# Nanobody substitutions against the regulator BolA

The target is BolA, a DNA-binding transcriptional regulator from Gammaproteobacteria, and the binder is a nanobody of 115 residues.

Target sequence: MVIQQSITEKLQAALSPQYLDVVNESHMHSVPANSETHFKLVIVTDAFNAKRKVARQQHVYQLLAEELAGPVHALAMHTYTPDEWQDRAAPAPDSPNCLGGSKKDQG

Starting nanobody: QLQLVESGGGLVQAGGSMRLSCAASRNIDHYYMGWHRQAPGKQRELVAKIIIDLPIYADSVKGRFTISRDNTKNTVYLQMNSLKVEDTAVYYCAAISEHDMAEYWGQGTQVTVSS

In silico complex, binder last:
């Protein structure tokens, strides 16, 4: 897909991400088939160090301003440093090495 | 449900200026806000959008139009200067949720630029 590839190349070039996922989610919206109008981004990069979430978003929006002025209607983005990303992947605390480990009670 | 109501359209001479307003029925802090237009016989096209504080413009309006937002009034503006006959269209306000990318549209306001 032309737009997805352009987004991927721009983010790779500007942010040198350790992990990048660019997902076309246009099919979840009222647009023609095969549209490239709605994307979910997962971006893990050291370039986000010392930046708060809004500043990370502002940077990405500036990088993709041409796409956002053209066919891309919206981006939903998830931004992490590598340390933040590792923390999300860490095993559950105090869980044994078996399936069905403990869950946090959030209710 | 987010409701959007445009106002400020009308007739203006080429070279003139006009300001459109879009009133939202609820808080717009976490929405992309924007303006699109549709001329007779043409497809709807982006005019401008504002994401957080970053304005983005179509090439055809850069330097002539300015988008701004006032989140305390739940309102988005489009200042249109140096208007051309080709700017004649129905102008629609749009909002897109930052979270789930759901889209909401106003009913439109007519802008007619006479030579």
């Amino acid at each position: 897909m032309v737009i997805q590839q352009s987004i991927t190349e721009k983010l790779q070039a500007a942010l040198s991400p350790q992990y990048l996922d660019v997902v076309n989610e246009s099919h979840m919206h009222s647009v023609p088939a095969n549209s490239e109008t709605h994307f979910k981004l997962v971006i893990v990069t050291d370039a986000f160090n010392a930046k708060r979430k809004v500043a990370r978003q502002q940077h990405v929006y500036q990088l993709l301003a041409e796409e956002l002025a053209g066919p891309v209607h919206a981006l939903a983005m998830h931004t992490y440093t590598p340390d933040e990303w590792q923390d999300r992947a860490a095993p559950a605390p105090d869980s044994p090495n078996c399936l069905g480990g403990s869950k946090k009670d959030q209710g | 449900q987010l409701q959007l109501v445009e106002s400020g359209g009308g007739l203006v001479q080429a070279g003139g200026s006009m300001r459109l307003s879009c009133a939202a029925s609820r808080n717009i802090d976490h929405y992309y806000m924007g303006w699109h237009r549709q001329a007779p016989g043409k497809q709807r096209e982006l005019v401008a959008k504002i994401i957080i504080d970053l304005p983005i413009y179509a090439d055809s309006v850069k330097g002539r139009f300015t988008i701004s937002r006032d989140n305390t009034k739940n309102t988005v503006y489009l200042q249109m200067n140096s208007l051309k006959v080709e700017d004649t269209a129905v102008y629609y306000c749009a909002a897109i949720s930052e979270h789930d990318m759901a889209e909401y549209w106003g009913q439109g306001t007519q802008v007619t630029v006479s030579s």

The site on BolA has a helical part, from V54 to A69, and a strand part comprising H38, F39 and A74 to A76. Target loops contribute E25, H29, V72 and H73. Numbering is sequential along each chain rather than by an antibody scheme. Every structure and binding outcome here is computed, not measured.

Each trial is compared with the working design, the best so far, which at first is the starting nanobody.

## Trial 1: Y32→R/L54→N

Binder Y32, in CDR1, lies against target Y61 and A74 and hydrogen-bonds to Y61 and the L75 backbone. Binder L54, in CDR2, rests on target Y61 and Q62. Predicted binding under Y32→R/L54→N is severely impaired. No reliable pose emerges, and the two substitutions cannot be judged separately.

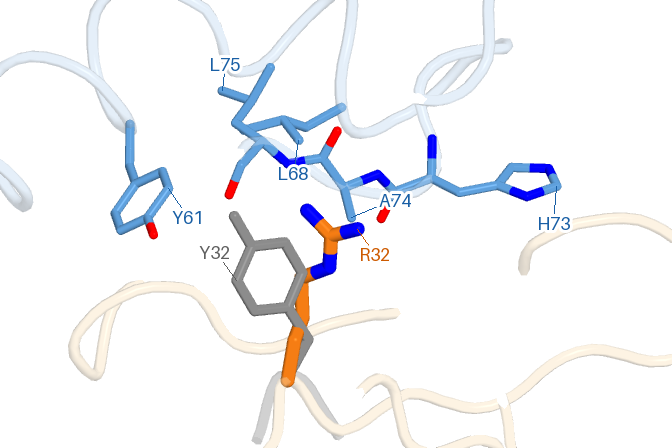
Y32→R laid onto the earlier pose near target Y61, A74 and L75, with the old side chain gray, the new one orange and target residues blue. In every panel, a dashed line is a polar contact in that particular model; only those that persist from model to model count as bonds in the text.

## Trial 2: I56→L

In CDR2, I56 touches target L68 and A69. Given I56→L, the model expects improved binding, and this becomes the working design. Leucine keeps those contacts and adds target A65, probably because branching farther from the backbone fits the helix surface better.

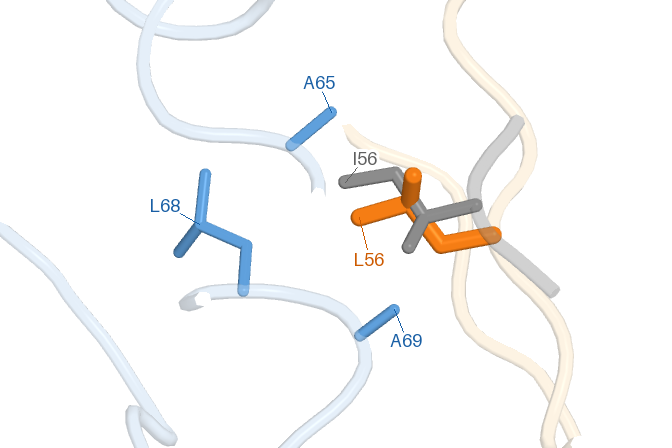
I56→L beside target A65, L68 and A69.

## Trial 3: D53→N

D53 of CDR2 hydrogen-bonds to target Q58. The D53→N variant is dropped, as it is predicted to bind worse. Asparagine only grazes Q58, which suggests that the charged carboxylate is the better partner for that amide.

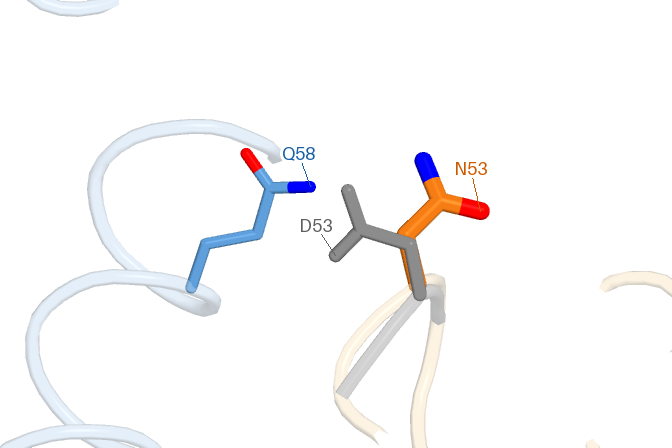
D53→N beside target Q58.

## Trial 4: I52→L/M101→H

I52 of CDR2 contacts target V54, Q58 and Y61. M101 of CDR3 lies among target E25, H38, F39 and A74 to A76, with its backbone bonded to H29. If you make I52→L/M101→H, predicted binding goes down.

The leucine trades target V54 for Q57. The histidine bonds to the target L75 backbone but leaves E25 and F39, and binder E103 loses its bond to target H38. A rigid ring may follow this surface less well than methionine, though either substitution could be responsible.

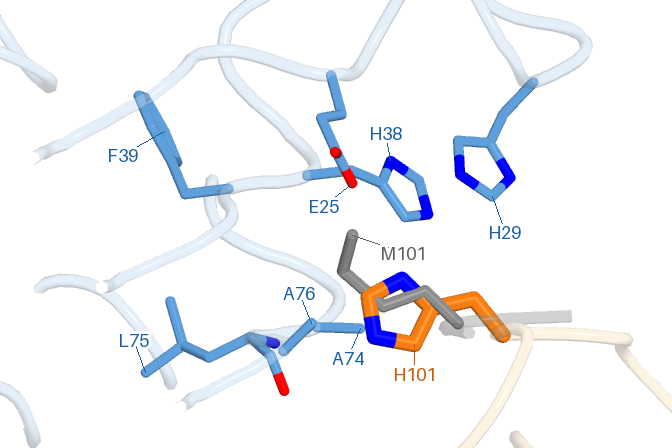
M101→H among target H29, H38, F39 and A74 to A76.

## Trial 5: Y32→A/I51→G

Binder Y32 and I51, the latter in CDR2, both touch target Y61, and I51 also reaches target L68. Modelled binding under Y32→A/I51→G is greatly impaired. The complex has no dependable pose, plausibly because trimming both side chains removes too much packing around Y61.

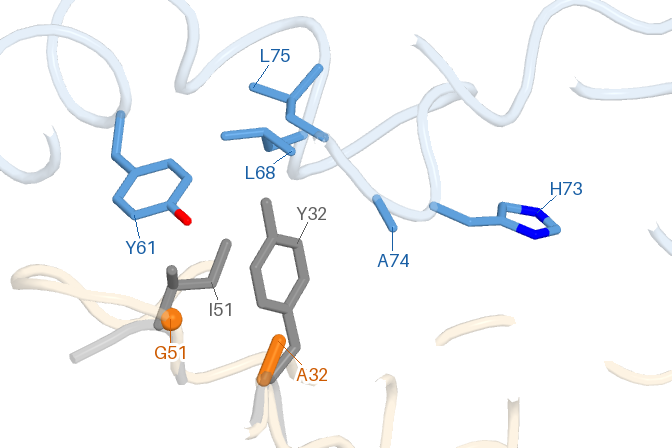
Y32→A/I51→G laid onto the earlier pose near target Y61, L68 and L75.

## Trial 6: Y32→L/E98→F

Binder Y32 links target Y61 to the L75 backbone, while E98 of CDR3 only brushes target Q57, Y61, L75 and A76. Given Y32→L/E98→F, the model expects diminished binding.

Leucine touches Y61 without the tyrosine's hydrogen bonds. Phenylalanine meets target Q57 and M77 and forms a backbone bond with M77, but binder framework residue L46 loses target A69. The gains apparently do not repay the losses.

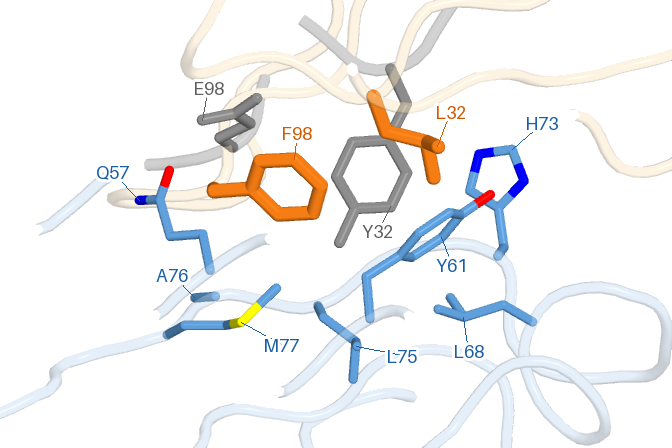
Y32→L/E98→F near target Q57, Y61, L75 and M77.

## Trial 7: Y32→L/K49→I

This trial replaces the same tyrosine along with K49 of CDR2, which hydrogen-bonds to the target backbone at L68, V72 and H73. The Y32→L/K49→I variant is dropped, with far worse predicted binding. Its pose is uncertain, but isoleucine has no amine to offer backbone carbonyls, which probably adds to the cost.

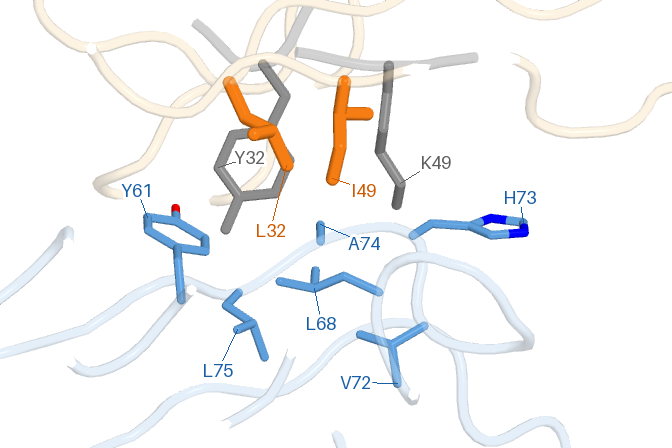
Y32→L/K49→I near target Y61, L68, V72 and H73.

## Trial 8: H99→T

H99 of CDR3 makes only glancing contact with target A76. If you make H99→T, predicted binding stays about level, and the working design keeps histidine. Threonine finds no lasting contact, so this side chain seems to contribute little.

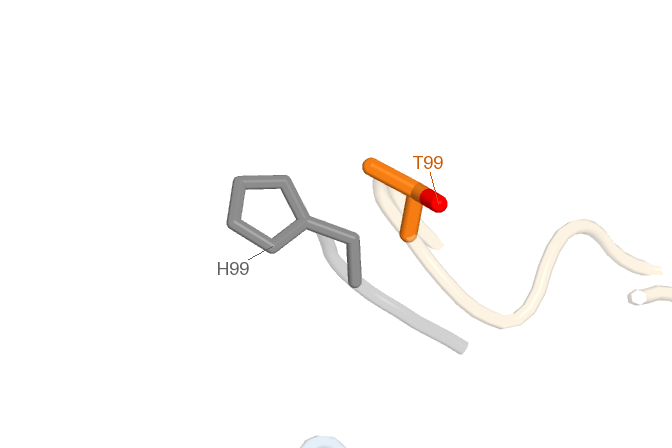
H99→T, with no target residue close enough to draw.

## Trial 9: L54→V

Binder L54 sits against target Y61 and Q62. Predicted binding under L54→V is severely impaired. There is no trustworthy pose to inspect, but the shorter valine may fail to reach the helix.

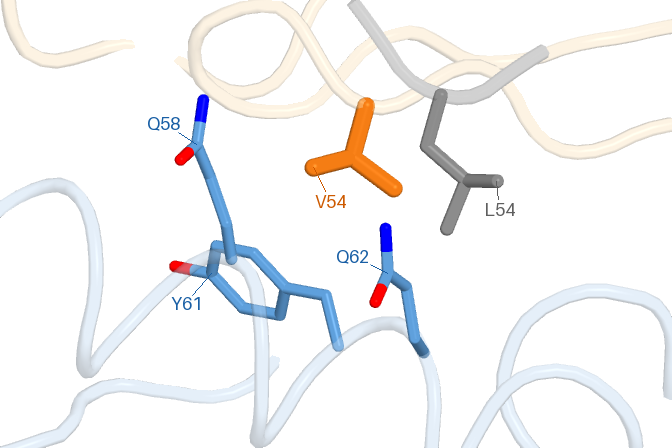
Binder L54→V near target Q58, Y61 and Q62.

## Trial 10: Y32→V

Here binder Y32, which engages target Y61, A74 and L75, changes alone. Given Y32→V, the model expects weaker binding. Valine holds no steady contact, and binder M101 loses its backbone bond to target H29. A short nonpolar group seems unable to replace tyrosine's reach and polar tip.

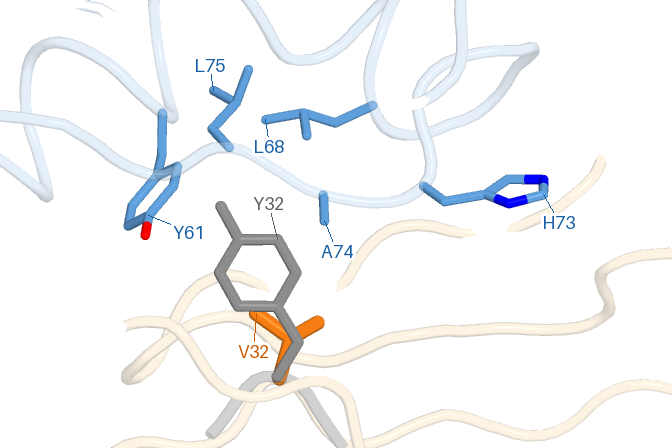
Y32→V near target Y61, A74 and L75.

## Trial 11: I52→L

Binder I52 rests on target V54, Q58 and Y61. The I52→L variant is predicted to bind worse and is set aside. Leucine shifts from target V54 to Q57, and binder D53 loses its bond to target Q58, which may explain the decline in this background.

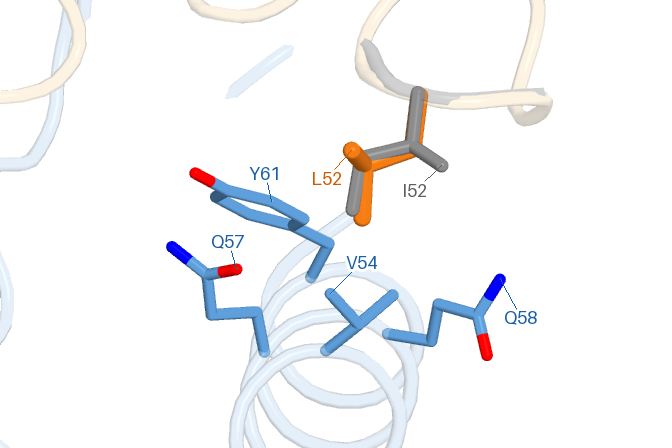
I52→L beside target V54, Q57, Q58 and Y61.

## Trial 12: I51→V/E103→S

Binder I51 touches target Y61 and L68, and E103 of CDR3 hydrogen-bonds to target H38. If you make I51→V/E103→S, computed binding goes down. Valine keeps Y61 but loses L68, while serine has no stable partner, probably being too short. Either loss could matter.

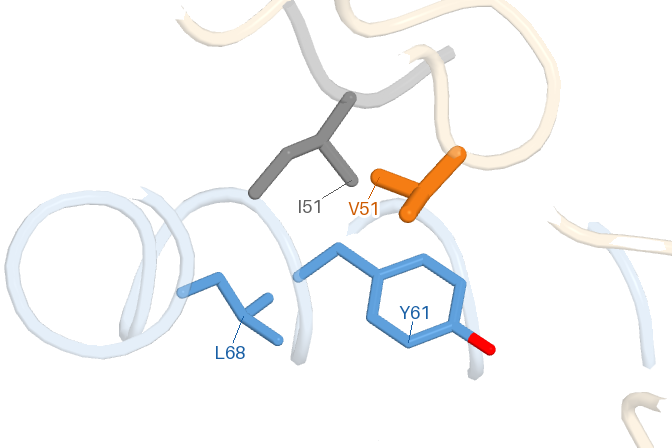
I51→V beside target Y61 and L68.

## Trial 13: Y32→D/I51→V

Binder Y32 bonds to target Y61 and the L75 backbone, and binder I51 lies against target Y61 and L68. Predicted binding under Y32→D/I51→V is improved, so both substitutions join I56→L in the working design.

Aspartate only skims Y61 and L75, and valine retains Y61. Binder I52 gains target Q57, while binder M101 loses its bond to target H29. These contacts do not explain the improvement, and neither substitution can be credited alone.

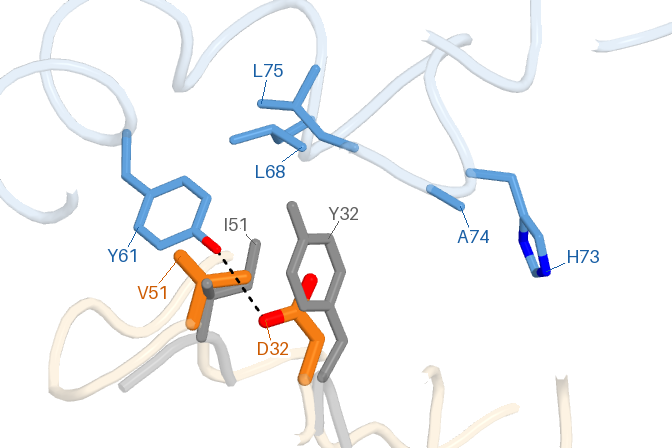
Y32→D/I51→V near target Y61, L68 and L75.

## Trial 14: D32→T/D100→S

Binder D32 lightly touches target Y61 and L75, as D100 of CDR3 does target H29. Given D32→T/D100→S, the model expects greatly diminished binding. Threonine has no persistent contact, and serine still grazes H29. Such small changes do not account for the fall, although removing two negative charges might.

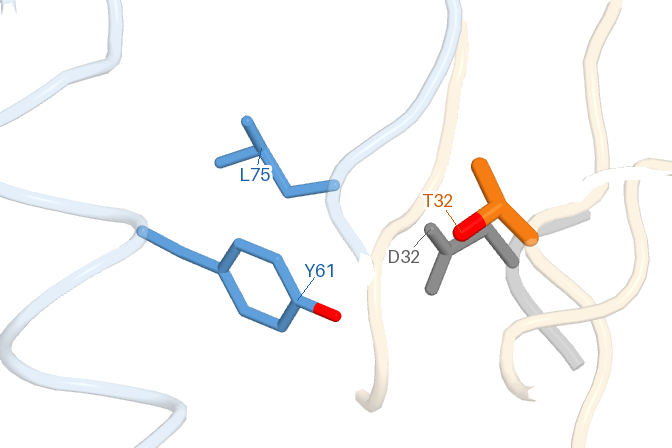
D32→T near target Y61 and L75.

## Trial 15: M101→F

Binder M101 nestles among target E25, H38, F39 and A74 to A76. The M101→F variant is dropped, since its predicted binding is far worse. No convincing pose is found. The site likely suits a slender, flexible chain better than a ring, which also fits the histidine in trial 4.

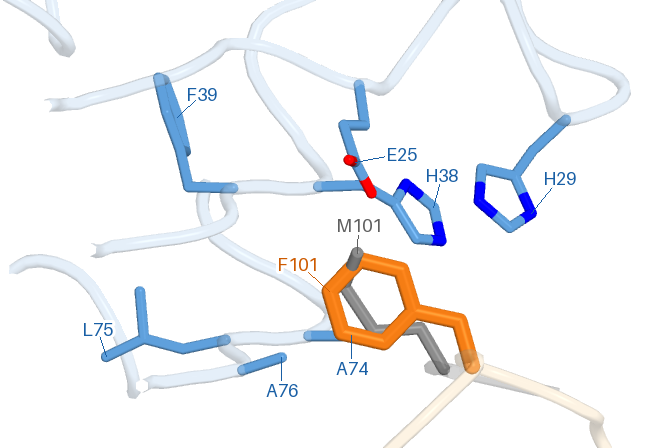
M101→F among target E25, H38, F39 and A74 to A76.

## Trial 16: I52→L/M101→F

Binder I52 now contacts target V54, Q57, Q58 and Y61, while binder M101 covers the target strands. If you make I52→L/M101→F, predicted binding falls steeply. The pose is again unresolved, and the phenylalanine alone could account for the result.

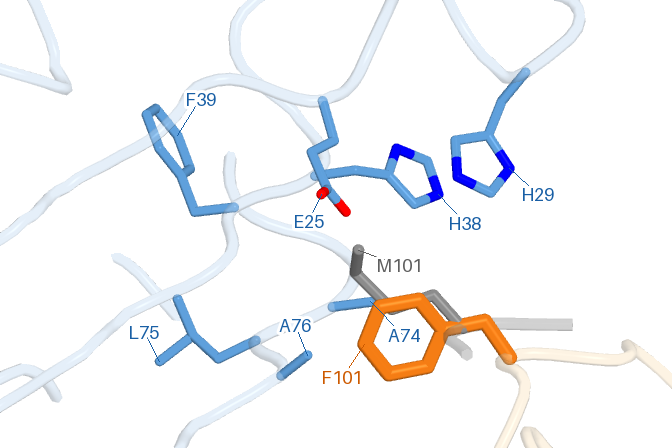
M101→F near target H38, F39 and A74 to A76.

## Trial 17: D32→F/E98→V

Binder D32 and E98 both brush target Y61 and L75, and E98 also grazes target Q57 and A76. Modelled binding under D32→F/E98→V is greatly impaired.

Phenylalanine presses against target Y61, L68, A74 and L75, valine makes only faint contacts, and binder I52 loses target V54 and Q57. The ring may cover polar groups without bonding to them, and two negative charges again disappear, but neither cause is isolated.

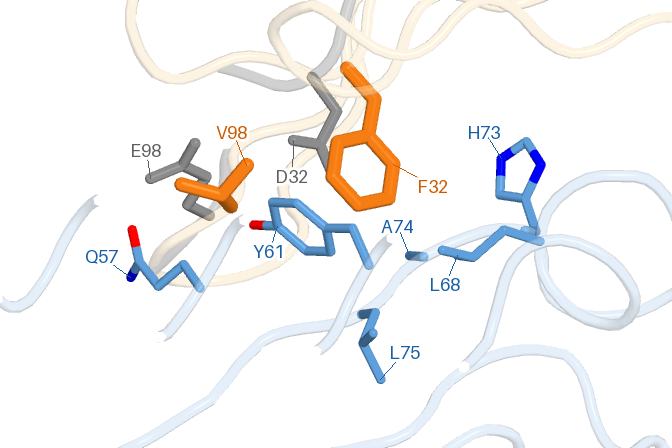
D32→F/E98→V near target Q57, Y61, L68, A74 and L75.

## Trial 18: D32→Q/I52→L

Binder D32 scarcely reaches target Y61 and L75, and binder I52 lies on target V54, Q57, Q58 and Y61. Given D32→Q/I52→L, the model expects improved binding, and both substitutions are carried forward.

Glutamine hydrogen-bonds to the target L75 backbone, and leucine keeps target Q57, Q58 and Y61. The restored bond is a plausible reason, since I52→L alone was unfavorable in trial 11. However, that background differed, and glutamine is never tested alone.

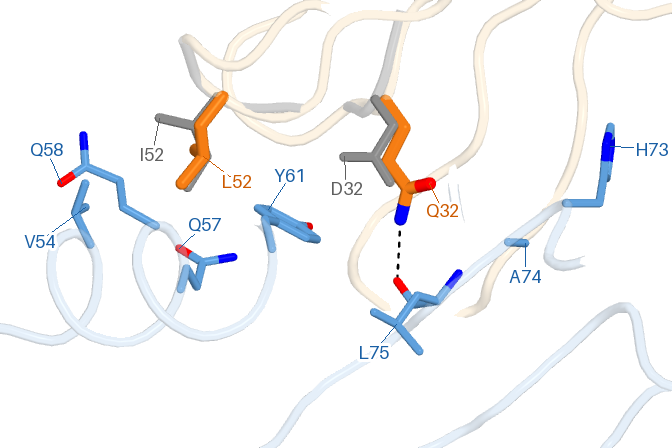
D32→Q/I52→L near target V54, Q57, Q58, Y61 and L75.

## What the predictions favor

The best design carries Y32→Q/I51→V/I52→L/I56→L. It has a confidently modelled interface and is predicted to bind far better than the start.

Final nanobody: QLQLVESGGGLVQAGGSMRLSCAASRNIDHYQMGWHRQAPGKQRELVAKIVLDLPLYADSVKGRFTISRDNTKNTVYLQMNSLKVEDTAVYYCAAISEHDMAEYWGQGTQVTVSS

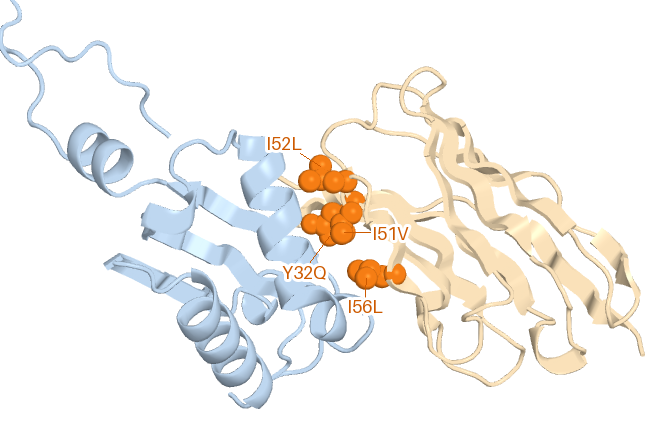
The whole final complex, with the target pale blue, the binder pale orange and side chains that differ from the start as orange spheres.

Against the helical surface around target Y61 and L68, the predictions favor aliphatic side chains at binder positions 51, 52, 54 and 56. Shape matters: leucine is preferred to valine at 54 and to isoleucine at 56, while V51 and L52 are favored only in combination with a change at 32. Against the target strands, they favor flexible methionine at binder position 101.

Polar groups complete the modelled interface. Binder Q32 and K49 bond to the target backbone, D53 to target Q58, E98 to target Q57, and E103 to target H38 and H73. Position 32 does best in designs carrying glutamine or aspartate, and position 99 tolerates threonine.

The predictions disfavor rings at binder position 101, asparagine at 53 and purely nonpolar side chains at 32. Replacing binder K49, E98, D100 or E103 also looks risky, although that evidence comes only from paired substitutions.